# A helical minibinder against a bacterial DUF4160 protein

The starting design is a 90-residue helical minibinder that sits against a bacterial DUF4160 domain-containing protein. Every structure and binding effect described here is predicted by computation, and none is measured in a laboratory.

Target sequence: MPTILYILGWRIFFYSNEGEEPIHVHAQKGDMECKFWIDEEIMDIREAIGYNLTPKARKEIRKIIFQNFDLIVQSWKEYFKS

Starting design: QSFHAIIRIVIANMEERRERRRAAGLSDNPEEEALEEGDGEMSLYEGYIALLMAISRMEAAGEDLAVAARLRAAADRRDLDELLRISRSL

The two are predicted to dock like this:
């Protein structure tokens, strides 16, 4: 599970065996777990999974993902390039 | 040219968000919106983050620097009306 960032208690990562899926990112903080599909063409994200994710925490993790969008995308592409 | 497409789309999405908020009688100030609970869609605040990142890509590539400067100045002022005007010429 390559970790991209630890920030504000969030661990932001992807699974090494999910490289055949469309680009996405996972995040964990405490009991909260979430997954966001990434749309590079429009610089947007779409929540795929949200477990124990409060509205305030959703806003926080969305902000972190947007602020680090290029790092997250580049990290995925660097790891999964063949 | 690929930077133009991303910038046009982000600005269009921000305008759609602004229009929905105005229709609902809500603040269209991105910093005030940022204090609210999220609804799972791109906020105006998030839109400005995405836009500034796209502008930074143009600057780093050295492409269309005059356009990037106009976009950055408007974005720094939170001037979506000017951003819309620039985007129509991209």
């Amino acid at each position: 599970m390559p970790t991209i960032l630890y920030i504000l208690g969030w661990r932001i990562f992807f699974y090494s065996n999910e490289g055949e899926e469309p680009i996405h990112v996972h995040a964990q903080k405490g009991d909260m777990e979430c997954k966001f599909w990434i749309d590079e063409e429009i610089m947007d994200i779409r929540e795929a999974i949200g477990y124990n994710l409060t509205p305030k925490a959703r806003k926080e993790i969305r902000k972190i993902i947007f602020q680090n969008f290029d790092l997250i995308v580049q990290s995925w592409k660097e790891y999964f390039k063949s | 040219q690929s930077f133009h497409a991303i910038i046009r789309i982000v600005i269009a999405n921000m305008e759609e968000r602004r229009e929905r908020r105005r229709a609902a009688g809500l603040s269209d100030n991105p910093e005030e919106e940022a204090l609210e609970e999220g609804d799972g869609e791109m906020s105006l605040y998030e839109g400005y983050i995405a836009l500034l990142m796209a502008i930074s890509r143009m600057e780093a590539a050295g492409e269309d620097l005059a356009v990037a400067a106009r976009l950055r100045a408007a974005a720094d002022r939170r001037d979506l009306d000017e951003l819309l005007r620039i985007s129509r010429s991209l």

The binder's third helix lies along a helical stretch of the target, from Arg62 to Asp70, and also reaches the target's Met43 on a nearby strand. Its first helix meets the target's Ile42 and Met43, while its second helix and the following loop make backbone hydrogen bonds to the target's Lys59 and Arg62. Each variant is compared with the working design, meaning the best so far, which at first is the starting design.

## Around the target's Arg62 and Lys59

The first design swaps the binder's Glu46 to Tyr. This third-helix glutamate rests against the target's Arg62 and Phe66 and forms a salt bridge with the arginine. Predicted affinity decreases, and the model cannot place the binder reliably. Tyrosine is bulky and neutral, so the loss of the charge pair is a likely cause.

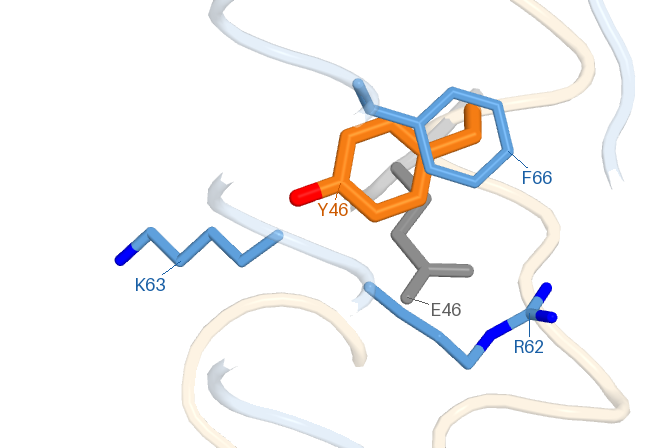
Glu46 to Tyr, with the old side chain in gray, the new one in orange and the target's Arg62, Lys63 and Phe66 in blue. The close-ups each come from a single predicted structure, whose polar contacts are dashed; the text counts only contacts that most of the models share.

In the binder's second helix, Ala34 hydrogen-bonds through its backbone to the target's Lys59. Swapping Ala34 to Leu leaves predicted affinity about the same. The bond persists, as expected of one that needs no side chain. Elsewhere, the binder's Ile6 and Met53 lose some contacts at no evident cost. Alanine stays.

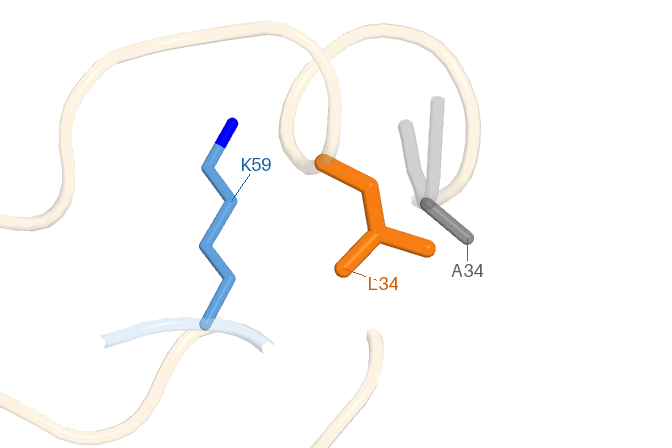
Ala34 to Leu, beside the target's Lys59.

Next door, the binder's Leu35 only grazes that lysine. With Leu35 to Glu, the design performs on a par with the working design in silico and is set aside. The glutamate remains at the fringe and forms no salt bridge, which suggests that an opposite charge nearby is not enough.

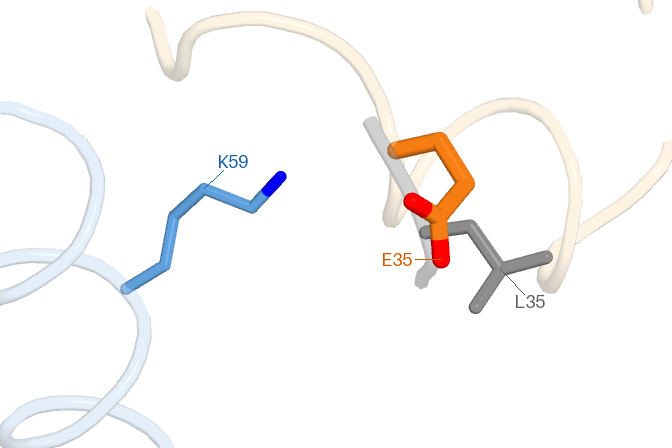
Leu35 to Glu, near the target's Lys59.

## Along the binder's third helix

The binder's Arg57 lies against the target's Met43 and forms a salt bridge with its Asp70. Swapping Arg57 to Ala makes the design far less likely to bind, by the model. No dependable pose emerges, probably because a methyl group replaces neither arginine's charge nor its reach.

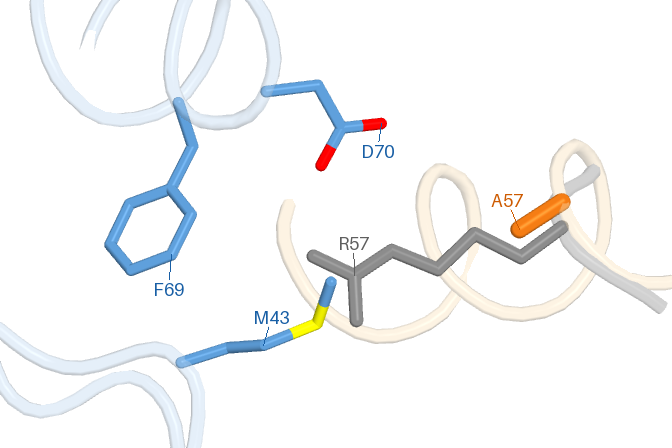
Arg57 to Ala, with the target's Met43, Phe69 and Asp70.

The next design swaps the binder's Ala50 to Trp, where the alanine touches the target's Met43. Predicted affinity decreases sharply, and the binder's placement becomes uncertain. Tryptophan's rigid double ring is plausibly more than this space can hold.

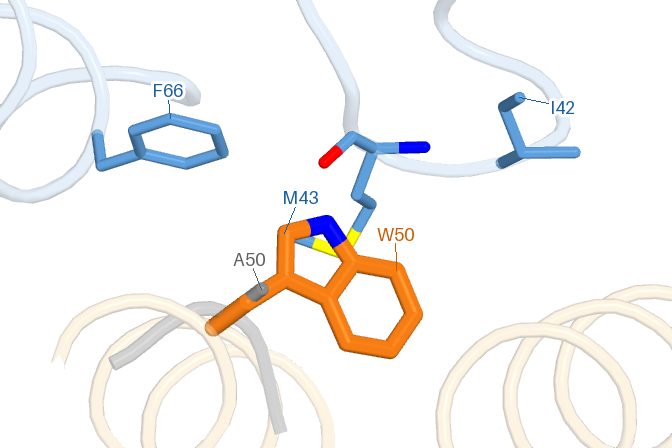
Ala50 to Trp, laid onto the earlier design's pose, with the target's Ile42, Met43 and Phe66.

Arg57 to Ser puts a small polar group in place of the binder arginine that spans the target's Met43 and Asp70. This design greatly underperforms in silico and has no trustworthy pose. Serine can form hydrogen bonds, but like alanine it is short and neutral, so the position appears to need length, positive charge or both.

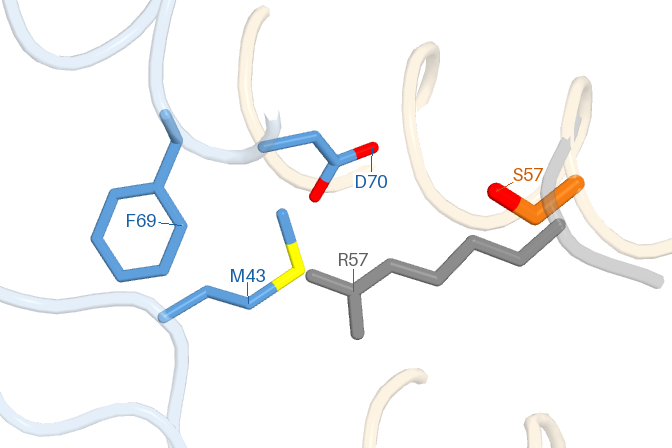
Arg57 to Ser, with the target's Met43, Phe69 and Asp70.

Glu46 to Ile puts a branched hydrocarbon where the binder pairs with the target's Arg62 and leans on Phe66. By the model, the design is much less likely to bind, and its position on the target is unresolved. With both an aromatic and an aliphatic replacement faring worse, nonpolar surface seems a poor substitute for this salt bridge.

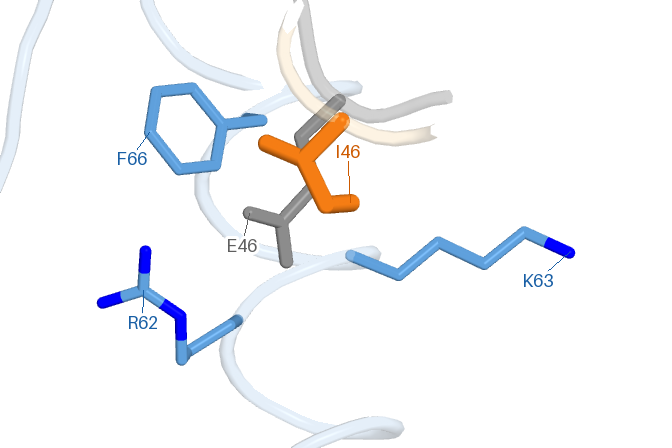
Glu46 to Ile, with the target's Arg62, Lys63 and Phe66.

One turn along, the binder's Ile49 nestles against the target's Phe66 and Gln67. Ile49 to Leu leaves predicted affinity essentially unchanged. Leucine touches the same residues, so the site apparently accepts either branching pattern at this size. The working design keeps isoleucine.

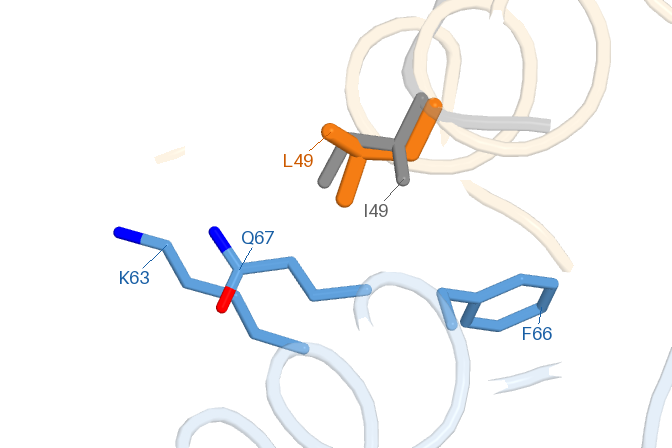
Ile49 to Leu, with the target's Lys63, Phe66 and Gln67.

## The target's Glu40 to Asp44 and the helix beside them

On the binder's first helix, Ile9 contacts the target's Ile42. Swapping Ile9 to Arg makes little difference to predicted affinity, and the swap is not kept. Arginine preserves the Ile42 contact and adds a salt bridge to the target's Glu41. That pair may only just repay the cost of drawing two charges away from water.

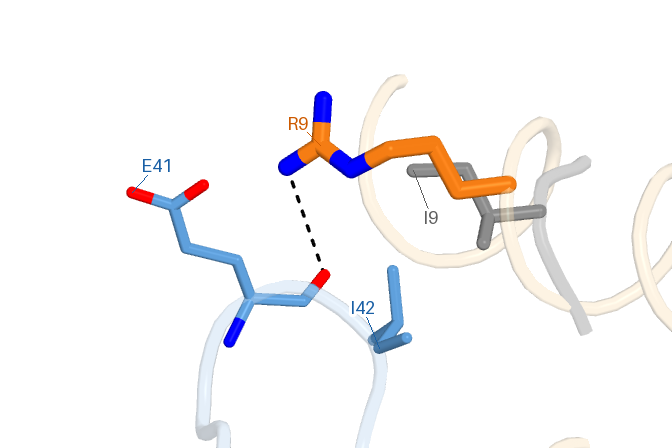
Ile9 to Arg, with the target's Glu41 and Ile42.

The next design combines Asn13 to Arg in the binder's first helix with Met42 to Leu in the loop before its third. Asn13 has no lasting target contact, while Met42 touches the target's Asp44 and Phe66. Predicted affinity increases greatly, and this becomes the working design.

Arg13 reaches the target's Ile42 and Asp44 and forms a salt bridge with the aspartate, whereas Leu42 keeps only the Phe66 contact. The new charge pair is an attractive explanation, but this design alone cannot separate the two swaps.

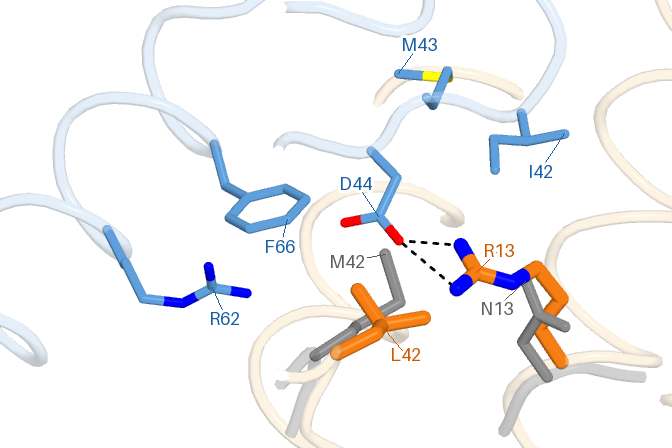
Met42 to Leu and Asn13 to Arg, with the target's Ile42, Met43, Asp44, Arg62 and Phe66.

Another design pairs Ile9 to Arg with Met53 to Phe. The binder's Ile9 touches the target's Ile42, and its third-helix Met53 fits among the target's Met43, Gln67, Phe69 and Asp70. The combination underperforms badly in silico and yields no reliable pose. A rigid ring may not fit where flexible methionine does. However, Arg9 was tolerated only before Arg13 arrived a turn away, so neither swap can be blamed alone.

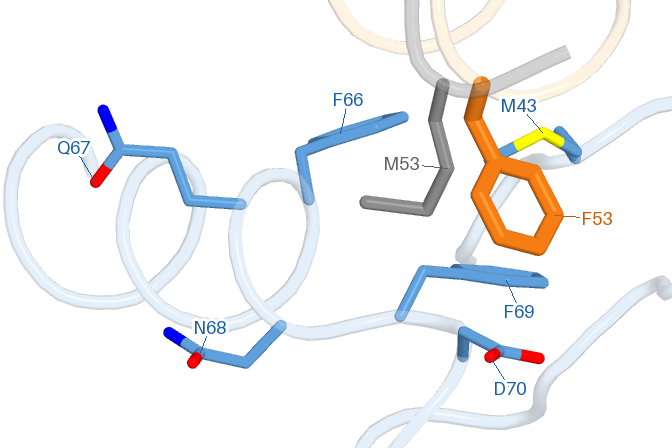
Met53 to Phe, with the target's Met43, Phe66, Gln67, Asn68, Phe69 and Asp70.

The binder's Ile6, on the first helix, rests on the target's Met43. With Ile6 to Arg, predicted affinity decreases steeply. The arginine merely brushes the target's Glu40 and Glu41, and the binder's Ala50 and Arg57 also lose touch with Met43. In this setting, the swap seems to loosen the cluster around that methionine without gaining a firm charge pair.

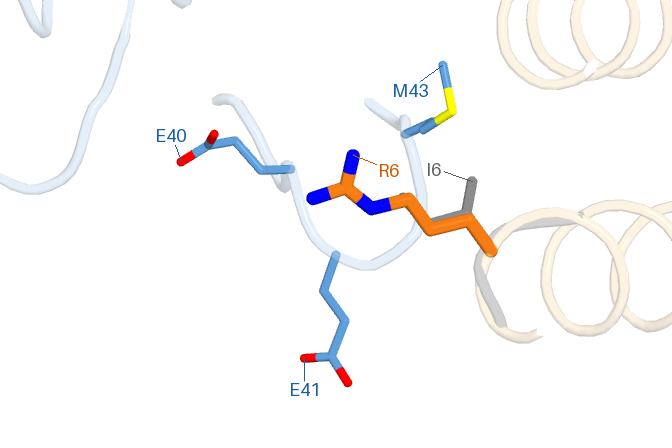
Ile6 to Arg, with the target's Glu40, Glu41 and Met43.

Leu42 to Met restores the binder's original loop residue, replacing a leucine that contacts only the target's Phe66. This design outperforms the working design in silico and takes its place. Methionine reaches both Phe66 and Asp44, perhaps because it is longer and more flexible, while the binder's Arg13 loses some contact with Asp44 but keeps its salt bridge. Arg13 is now the only difference from the start, so the earlier gain can be credited to it.

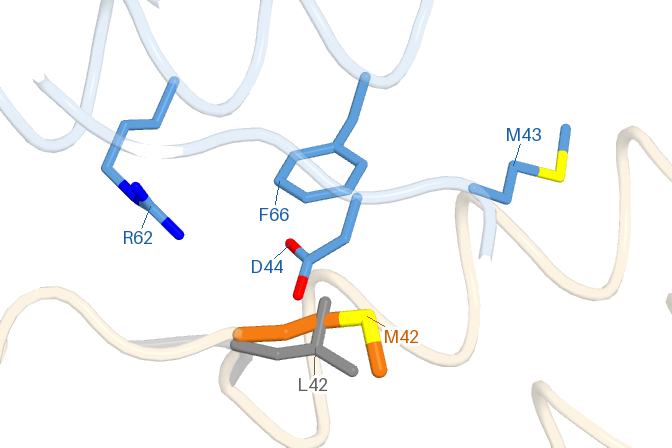
Leu42 to Met, with the target's Met43, Asp44, Arg62 and Phe66.

## Between the target's Met43, Phe66 and Phe69

Ala50 to Leu enlarges a third-helix binder residue whose only partner is the target's Met43. The design is more likely to bind, by the model, and the swap is carried forward. Leucine touches the target's Met43, Phe66 and Phe69, bridging strand and helix. Among other shifts, the binder's Ile9 and Val10 gain contact with Met43, and its Glu37 leaves the target's Pro55. Leucine probably fills a nonpolar hollow that alanine leaves partly empty and tryptophan overfills.

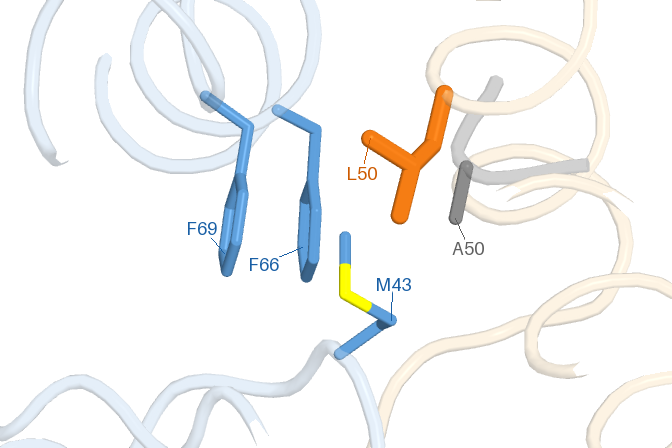
Ala50 to Leu, with the target's Met43, Phe66 and Phe69.

## The binder's first helix and the rim of the interface

One design joins Phe3 to Tyr, in the binder's first helix, with Gly40 to Pro, in its loop. Phe3 skims the target's Asp70, and Gly40 now has only faint contact with the target's Ile45 and Arg62. Predicted affinity holds roughly steady, so neither swap is kept. Tyr3 settles against Asp70 and hydrogen-bonds to it, while Pro40 stays peripheral. The new bond may be worth little, or the swaps may offset each other.

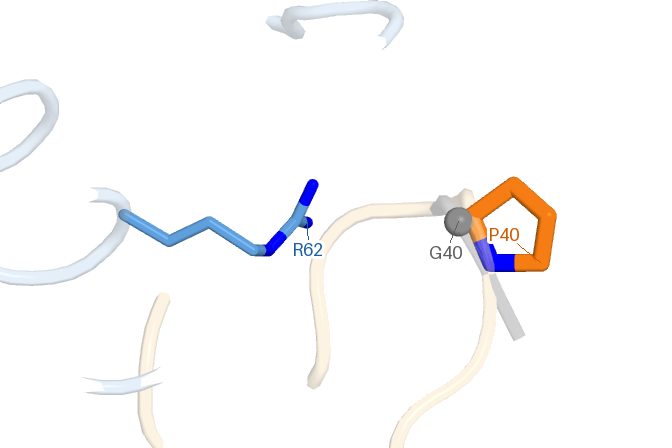
Gly40 to Pro, near the target's Arg62.

Ile6 to Arg now appears in a binder carrying Met42 and Leu50, where the isoleucine still lies against the target's Met43. Predicted affinity increases, and Arg6 joins the working design. This time the arginine keeps the Met43 contact and forms a salt bridge with the target's Asp70.

The same swap thus has opposite effects in two closely related binders. Leu50 may steady the cluster around Met43 enough for arginine to reach Asp70, although binder position 42 also differs between the two.

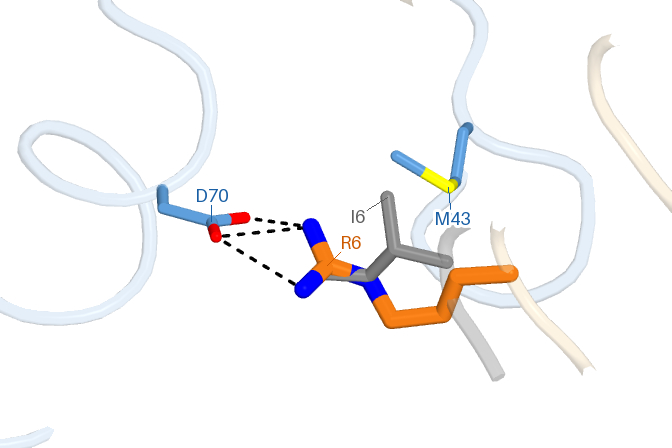
Ile6 to Arg, with the target's Met43 and Asp70.

Ile9 to Asn places a short amide where the binder meets the target's Ile42. By the model, the design is far less likely to bind, and isoleucine stays. Asparagine loses Ile42 and scarcely reaches the target's Glu41, while the binder's Met42 and Leu50 slip off the target's Phe66 and Phe69, respectively. The position seems to need hydrocarbon surface, which isoleucine and arginine's long stem both supply.

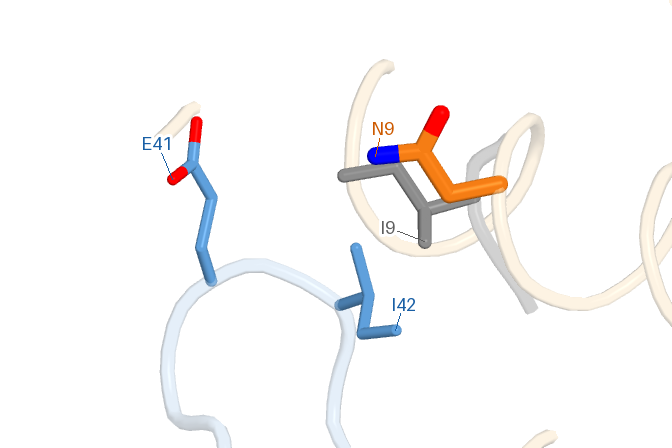
Ile9 to Asn, with the target's Glu41 and Ile42.

## The whole interface

The best design of the series carries Ile6 to Arg, Asn13 to Arg and Ala50 to Leu. It far outperforms the starting design in silico, and its interface is modelled with confidence.

Final design: QSFHARIRIVIARMEERRERRRAAGLSDNPEEEALEEGDGEMSLYEGYILLLMAISRMEAAGEDLAVAARLRAAADRRDLDELLRISRSL

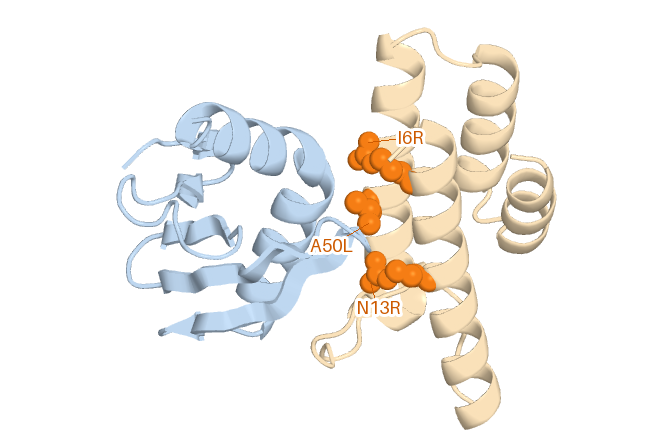
The final complex, with the target in pale blue, the binder in pale orange and the side chains that differ from the start as orange spheres.

Against this target, the predictions favor a snug nonpolar center over its Met43, Phe66 and Phe69. On the binder, that means a medium-sized side chain such as leucine at 50, isoleucine or leucine at 49, and methionine over leucine at 42. Position 9 needs enough hydrocarbon to cover the target's Ile42. Methionine is the safer choice at 53, though phenylalanine there appears only alongside another swap.

Around that center, the predictions favor salt bridges, from the binder's Glu46 to the target's Arg62, from its Arg13 to the target's Asp44, and from its Arg57 and Arg6 to the target's Asp70. In the final model, Arg13 also hydrogen-bonds to the backbone of the target's Ile42 and Met43. Arg6 is conditional, helping only in the binder that already has Met42 and Leu50.

The swaps to avoid, by the model, are those that remove the charge at binder positions 46 or 57, crowd position 50 with tryptophan, or put a short polar residue at 9. Those tried at the rim, at positions 3, 34, 35 and 40, leave predicted affinity about where it is.